Side-chain substitutions in a nanobody against a bacterial SRPBCC domain-containing protein

The starting design is a nanobody (VHH) that sits across a patch of helix, loop and strand on its target, a bacterial SRPBCC domain-containing protein.

Target sequence: MSAAGVETRTVTVEREIAHPAERIWRALTEPHLIAEWLMANDFVPEAGHRFGLKAEWGDLNCEVLEIEPERTLAYRWAGLGLDSVVTWTLTPVAGGTRLTMVQTGFLPEQKLAYHGARAGWPRFLDRLETVLAGLG

Starting nanobody: QVQLQESGGGLVQPGGSLRLSCAASGFTFSSSFAYWVRQAPEKGLEWVSTILADGKRTYYKDSVKGRFTVSRDNAKNTLYLQMNSLKPEDAAQYYCAALTREDGQISFYRGQGTQVTVSS

The two are predicted to dock like this:
Amino acid sequence: MSAAGVETRTVTVEREIAHPAERIWRALTEPHLIAEWLMANDFVPEAGHRFGLKAEWGDLNCEVLEIEPERTLAYRWAGLGLDSVVTWTLTPVAGGTRLTMVQTGFLPEQKLAYHGARAGWPRFLDRLETVLAGLG
Amino acid sequence: QVQLQESGGGLVQPGGSLRLSCAASGFTFSSSFAYWVRQAPEKGLEWVSTILADGKRTYYKDSVKGRFTVSRDNAKNTLYLQMNSLKPEDAAQYYCAALTREDGQISFYRGQGTQVTVSS
């Protein structure tokens, strides 16, 4: 999300996960689960609520933008010059759920952040699948 | 100085009840997320329950859902865990924990724990 209307880059990561949307939604929205696969946080699943994520390099400032249970979660993801939006979408498929993450708002000069996100999100999603296997 | 002090542990029969308390000081408890975690001998830490700052959103490990109730009294800076229908597998050291964000910075605190023993 660019304040000046400048063209920005987008990171997309997608997986078909052998779990129902309800279980994936728990992992995306329950603070103790988010902490296991992503980062320590004070997430509240309500539009307009501001929360933090504790990254290695400093805390991120986030805000819930959209929430449709078991369908869509979007939040602002900002820090260290980055001002981006992360959008999660859950789509039913045979045998599970297609989980799509789209992060928009990488300015052209933010090459390290962009490439870091491209490398990092797949690793976060590997941890997410481990968390999902352990639910119950 | 941040402190989390658990109390209320003890020995109880299977099927019995206990109420744990955790007194918090040295940080803004009313804006924190609060947690109960536990550790049985030779086992790792196990998450039990979470309660968000307003005291309304709560989450439970599936095996304790319906038996345990987490609550908080923000005016008294106190977190509670009401444990009913206790089973031998609930025996553990129970820890109170809190996550707070002040000036954009997240901090996590954990207490020393209180022992819960379930035996006939």

All structures and outcomes here come from comparing computed predictions, and none is measured. Residues are numbered sequentially along each chain, not by an antibody scheme.

In the binder's CDR1, Phe33 rests against target Pro31, Asp42, Phe43 and Val44. From CDR2, Arg57 forms a salt bridge with target Glu46, while Tyr59 lies along target Glu30, Pro31 and His32. The binder's framework Trp47 also meets that histidine. In CDR3, Leu99 covers the target loop from Ala40 to Asp42, Arg101 pairs with target Asp42, and Ile106 makes backbone hydrogen bonds with target Lys54 and Asp59.

Each mutant is made from, and compared with, the best design so far, called the template.

1. What happens with lysine in place of Phe33 and asparagine in place of Arg101? The phenylalanine touches target Pro31 and Asp42 through Val44, while the arginine pairs with target Asp42, leans on Phe51 and hydrogen-bonds to the Arg50 backbone. Result: Predicted binding is greatly reduced, and no reliable bound arrangement emerges. Losing either the ring's packing or the salt bridge could be responsible, and this mutant cannot separate them.

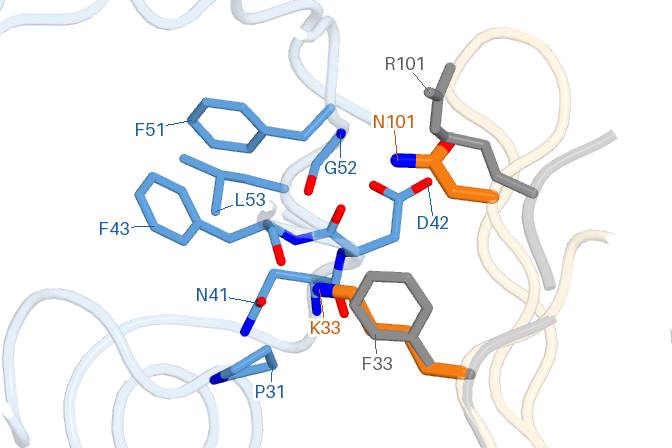
Lysine in place of Phe33 and asparagine in place of Arg101, overlaid on the template's pose near target Pro31, Asp42 and Phe51, with old side chains gray, new ones orange and target residues blue. The close-ups each come from a single predicted structure, whose polar contacts are dashed; the text goes by what most predictions agree on, which may be fewer bonds.

2. How does the binder fare with tyrosine in place of Phe33 and phenylalanine in place of Arg57? Phe33 sits against target Pro31 and Asp42 through Val44, and Arg57 touches target Pro45 and pairs with Glu46. Result: The pair is predicted to weaken binding sharply. Tyr33 keeps target Pro31 and Asp42 but loses Phe43 and Val44, and Phe57 lies along target Val44 through Glu46. Binder Lys56 takes up a salt bridge with target Glu46, while binder Tyr59 leaves target His32. The added hydroxyl may displace the ring at position 33, though neither substitution is isolated here.

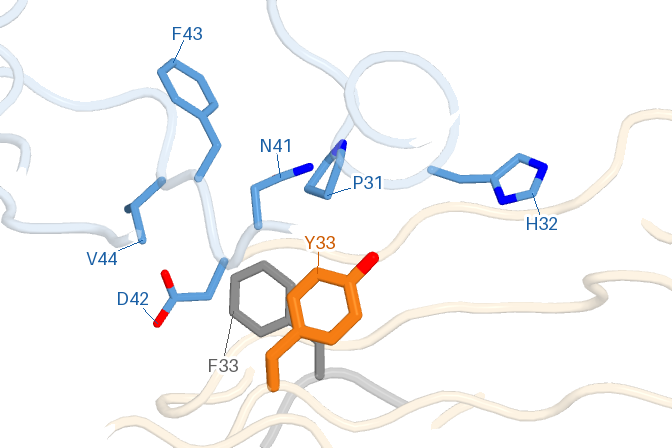
Tyrosine in place of Phe33, beside target Pro31, His32 and Asn41 through Val44.

3. What does tyrosine in place of Arg101 do, given the arginine's contacts with target Asp42, Arg50 and Phe51? Result: Predicted binding is much reduced, and the nanobody cannot be placed with confidence. Tyrosine offers bulk and a hydrogen-bonding group but no positive charge, so the missing salt bridge is a likely cause.

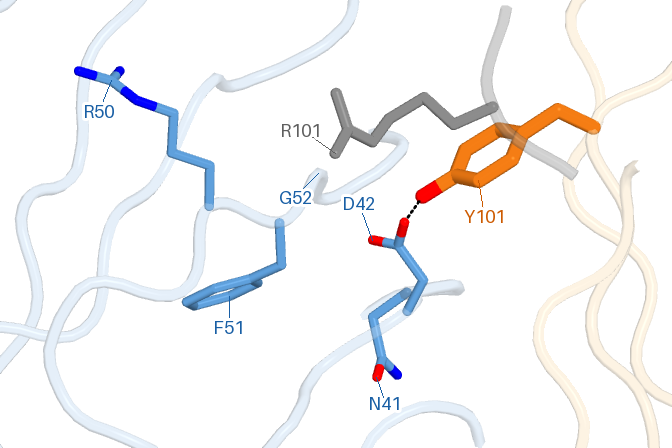
Tyrosine in place of Arg101, near target Asp42, Arg50 and Phe51.

4. Binder Ile106 lies along the target strand at Gly52, Leu53 and Lys54, with backbone hydrogen bonds to Lys54 and Asp59. What follows from glutamate in place of Ile106? Result: A large weakening of binding is predicted, with no dependable pose. Although a target lysine is nearby, the site probably needs nonpolar packing, and partly burying a carboxylate there would be costly.

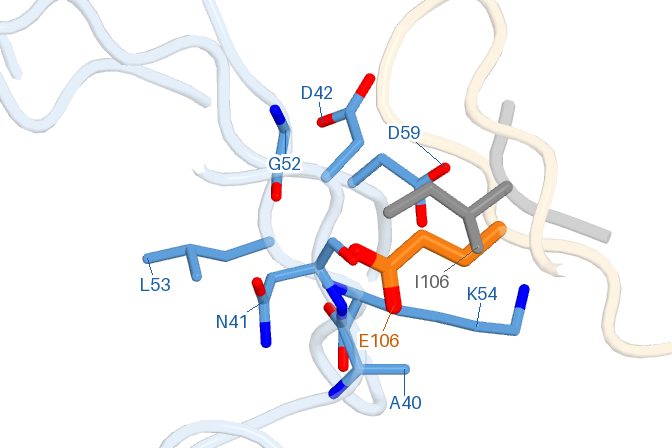
Glutamate in place of Ile106, overlaid on the template's pose near target Gly52, Leu53, Lys54 and Asp59.

5. What is the effect of alanine in place of Phe33, whose ring meets target Pro31, Asp42, Phe43 and Val44? Result: Predicted binding is severely reduced, and the binder's position becomes uncertain. A methyl group presumably cannot fill the space that the ring occupies between the target's helix and loop.

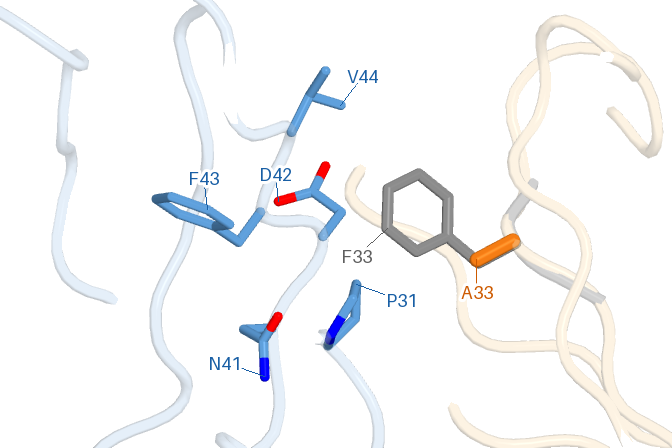
Alanine in place of Phe33, overlaid on the template's pose beside target Pro31 and Asn41 through Val44.

6. What about methionine in place of Ala34, a CDR1 residue with no lasting contact with the target? Result: Predicted binding is improved, and this mutant becomes the template. Met34 makes no consistent target contact either, so the contacts do not explain the gain. The larger side chain might fill space within the nanobody and steady CDR1.

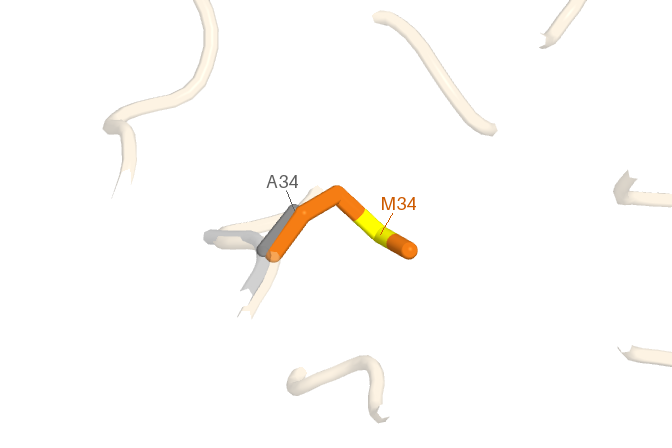
Methionine in place of Ala34, with no target residue close enough to be drawn.

7. How does the new template respond to methionine in place of Phe33, which still touches target Pro31 and Asp42 through Val44? Result: The substitution is predicted to weaken binding greatly, leaving no trustworthy pose. Methionine is hydrophobic but flexible, which suggests that the site needs the flat shape of the ring as well as its nonpolar character.

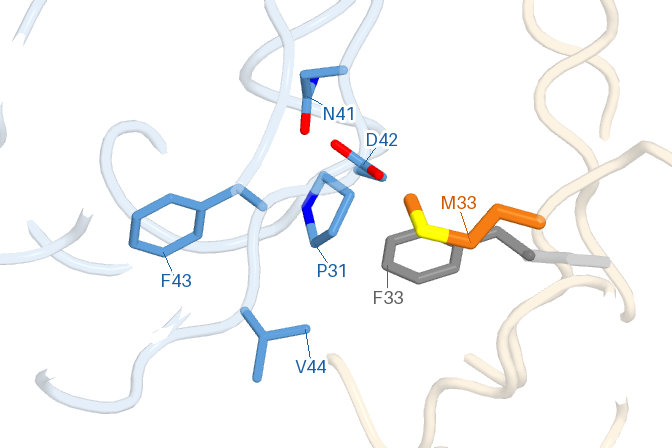
Methionine in place of Phe33, near target Pro31, Asp42, Phe43 and Val44.

8. What comes of isoleucine in place of Phe33 together with tyrosine in place of Gly104? Phe33 contacts target Pro31 and Asp42 through Val44, whereas Gly104 in CDR3 only grazes target Asp59. Result: Predicted binding is reduced by a wide margin, and the complex is poorly defined. Branched isoleucine may fit the ring's site badly, or tyrosine may strain a loop that relies on glycine's flexibility. The two effects cannot be told apart.

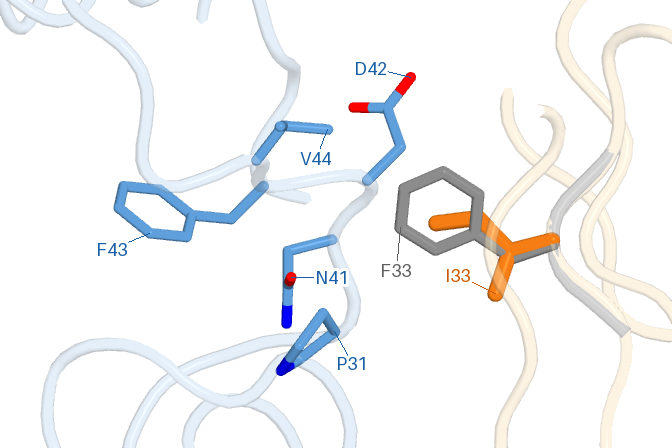
Isoleucine in place of Phe33, overlaid on the template's pose near target Pro31 and Asn41 through Val44.

9. What does asparagine in place of Arg101 do alone? In this template the arginine touches target Phe51 and Gly52 and forms its salt bridge with Asp42. Result: Predicted binding is sharply reduced, with no clear placement of the binder. Asparagine is polar but short and neutral, so it probably supplies neither the reach nor the charge that the site favors.

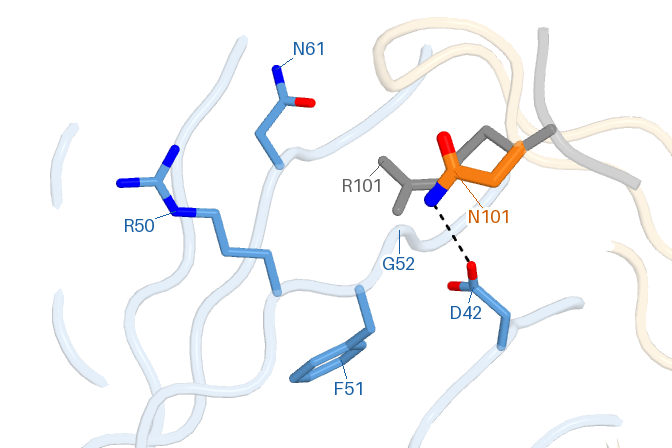
Asparagine in place of Arg101, near target Asp42, Arg50, Phe51 and Gly52.

10. Binder Leu99 rests on target Asn41 and Asp42. How does serine in place of Leu99 affect the design? Result: It is predicted to weaken binding substantially, and no reliable pose is found. The target residues here are polar, yet leucine's bulk seems to serve them better than a small hydroxyl-bearing side chain, perhaps by filling the gap next to the loop.

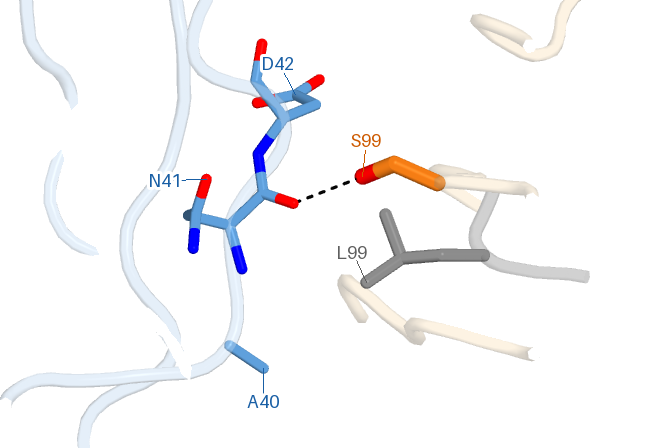
Serine in place of Leu99, beside target Ala40, Asn41 and Asp42.

11. What happens when tyrosine in place of Phe33 is the only substitution, adding a hydroxyl to the ring that meets target Pro31 and Asp42 through Val44? Result: Predicted binding is greatly reduced, and the binder has no settled position. There may be no room or hydrogen-bond partner for the hydroxyl. This suggests that tyrosine alone could account for the loss in mutant 2.

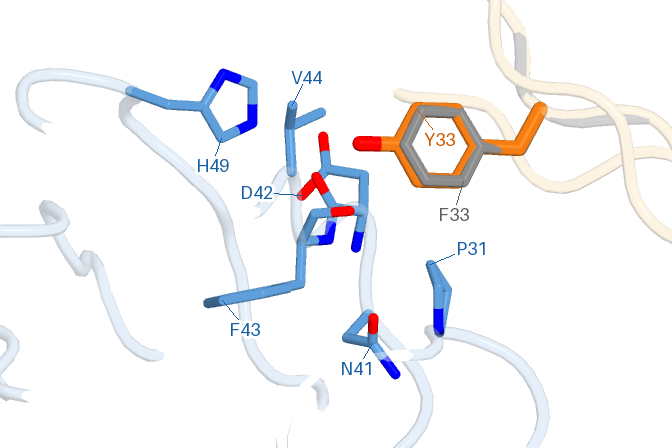
Tyrosine in place of Phe33, overlaid on the template's pose near target Pro31, Asn41 through Val44 and His49.

12. What is the outcome with asparagine in place of both Arg57 and Gly104? The arginine touches target Pro45 and pairs with Glu46, and the glycine just brushes target Asp59. Result: Together they are predicted to weaken binding markedly. Asn57 only skims target Val44 through Glu46, and Asn104 hardly reaches target Asp59 and Asn61, although binder Leu52 now settles against target Val44. Thinner contact at position 57 is a plausible cause, but replacing the glycine may also matter.

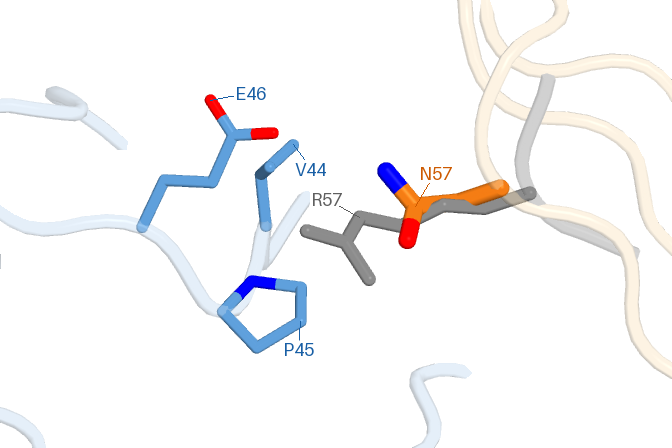
Asparagine in place of Arg57, beside target Val44, Pro45 and Glu46.

13. How do tryptophan in place of Phe33 and asparagine in place of Arg57 work together? Phe33 meets target Pro31 and Asp42 through Val44, and Arg57 meets target Pro45 and Glu46. Result: Predicted binding is heavily reduced, without a credible bound pose. Tryptophan may be too large for the site, and asparagine gives up the arginine's salt bridge, so either could contribute.

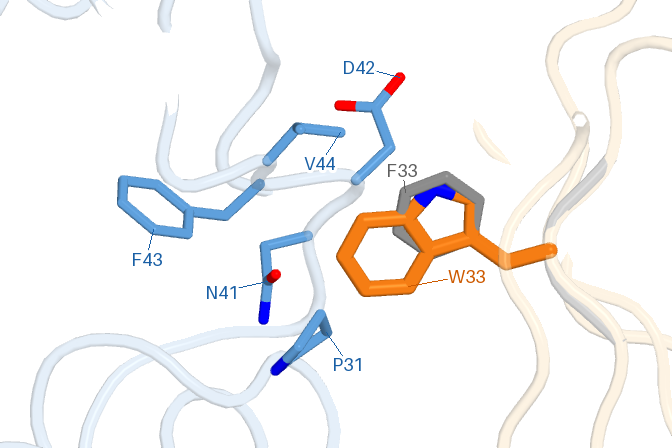
Tryptophan in place of Phe33, overlaid on the template's pose near target Pro31 and Asn41 through Val44.

14. What follows from isoleucine in place of Phe108, a CDR3 residue that makes no consistent contact with the target? Result: The substitution is predicted to strengthen binding, and Ile108 joins Met34 in the template. It lightly touches target Ala40, which seems too little to explain the gain. The smaller side chain may let CDR3 sit more comfortably.

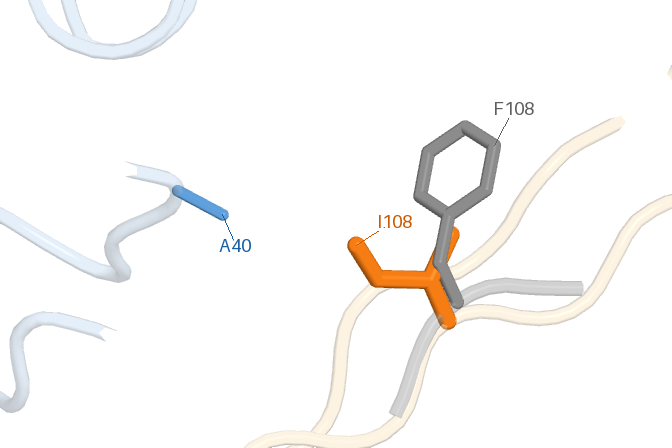
Isoleucine in place of Phe108, near target Ala40.

15. What about valine in place of Arg101, which pairs with target Asp42, rests on Phe51 and hydrogen-bonds to the Arg50 backbone? Result: Predicted binding is far reduced, and the pose is unreliable. Aromatic, polar and now aliphatic replacements all fare poorly, pointing to a need for arginine's combination of length, charge and hydrogen bonding.

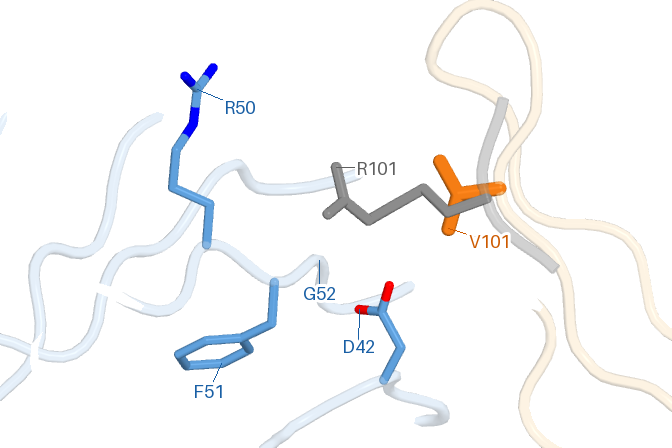
Valine in place of Arg101, overlaid on the template's pose near target Asp42, Arg50, Phe51 and Gly52.

16. What happens in CDR2 with serine in place of Leu52 and tyrosine in place of Arg57? The leucine makes only glancing contact with target Pro31, Phe43 and Val44, while the arginine touches target Pro45 and pairs with Glu46. Result: Predicted binding is improved, and both substitutions enter the template. Ser52 has no lasting target contact, but Tyr57 lies along target Val44, Pro45 and Glu46 and hydrogen-bonds to the glutamate. Binder Lys56 gains a salt bridge with target Glu46, and binder Tyr35 a hydrogen bond to the target Asn41 backbone. Binder Ile106 trades packing against target Asn41 for Asp59, and binder Arg101 loses its packing against target Asp42 but keeps the salt bridge. The tyrosine ring may cover the loop better while the lysine takes over the charge pairing, though the gain cannot be assigned to either substitution alone.

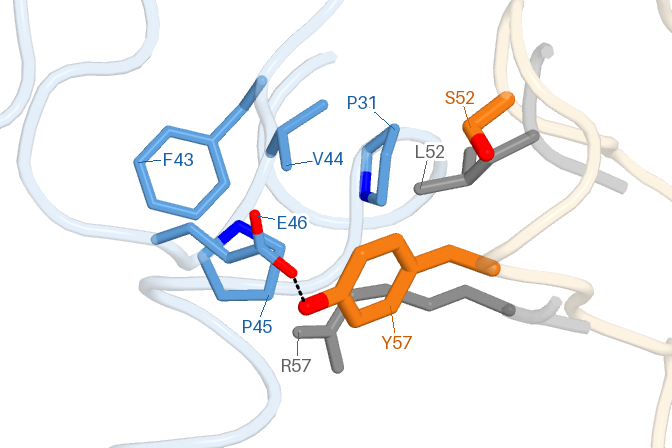
Tyrosine in place of Arg57 and serine in place of Leu52, near target Pro31 and Phe43 through Glu46.

The best design overall is mutant 16, which carries Met34, Ser52, Tyr57 and Ile108. Its predicted binding is greatly improved over the start, and its interface is modelled with confidence.

Final nanobody: QVQLQESGGGLVQPGGSLRLSCAASGFTFSSSFMYWVRQAPEKGLEWVSTISADGKYTYYKDSVKGRFTVSRDNAKNTLYLQMNSLKPEDAAQYYCAALTREDGQISIYRGQGTQVTVSS

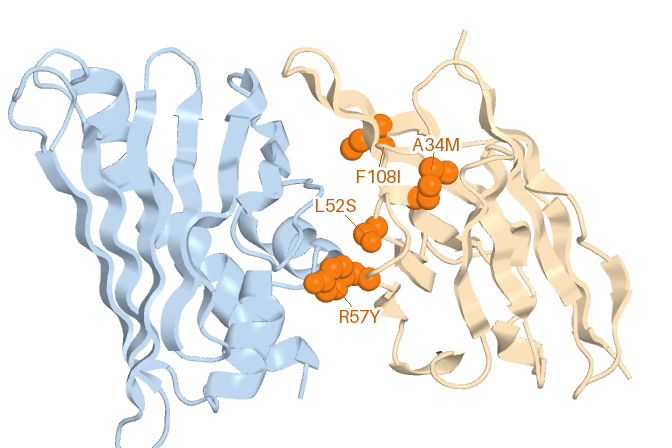
The whole final complex, with the target pale blue, the binder pale orange and the side chains that differ from the start as orange spheres.

What does this target want from a binder? The predictions favor phenylalanine at binder position 33, between target Pro31 and the loop from Asp42 to Val44, and arginine at 101, reaching target Asp42 and the Arg50 backbone. They also favor bulky aliphatic side chains in CDR3, with Leu99 against target Ala40 through Asp42 and Ile106 along target Gly52 through Lys54. Around target Glu46, the preferred arrangement is binder Tyr57 beside Lys56, seen only in combination with Ser52. Binder Met34 and Ile108 each improve predicted binding with little or no direct contact, so positions next to the interface deserve attention.

The predictions argue against replacing binder Phe33, even with tyrosine or methionine, and against a neutral residue at 101, serine at 99 or glutamate at 106. Both mutants that alter binder Gly104 also fare badly, but each carries another substitution, so that position's needs remain unresolved.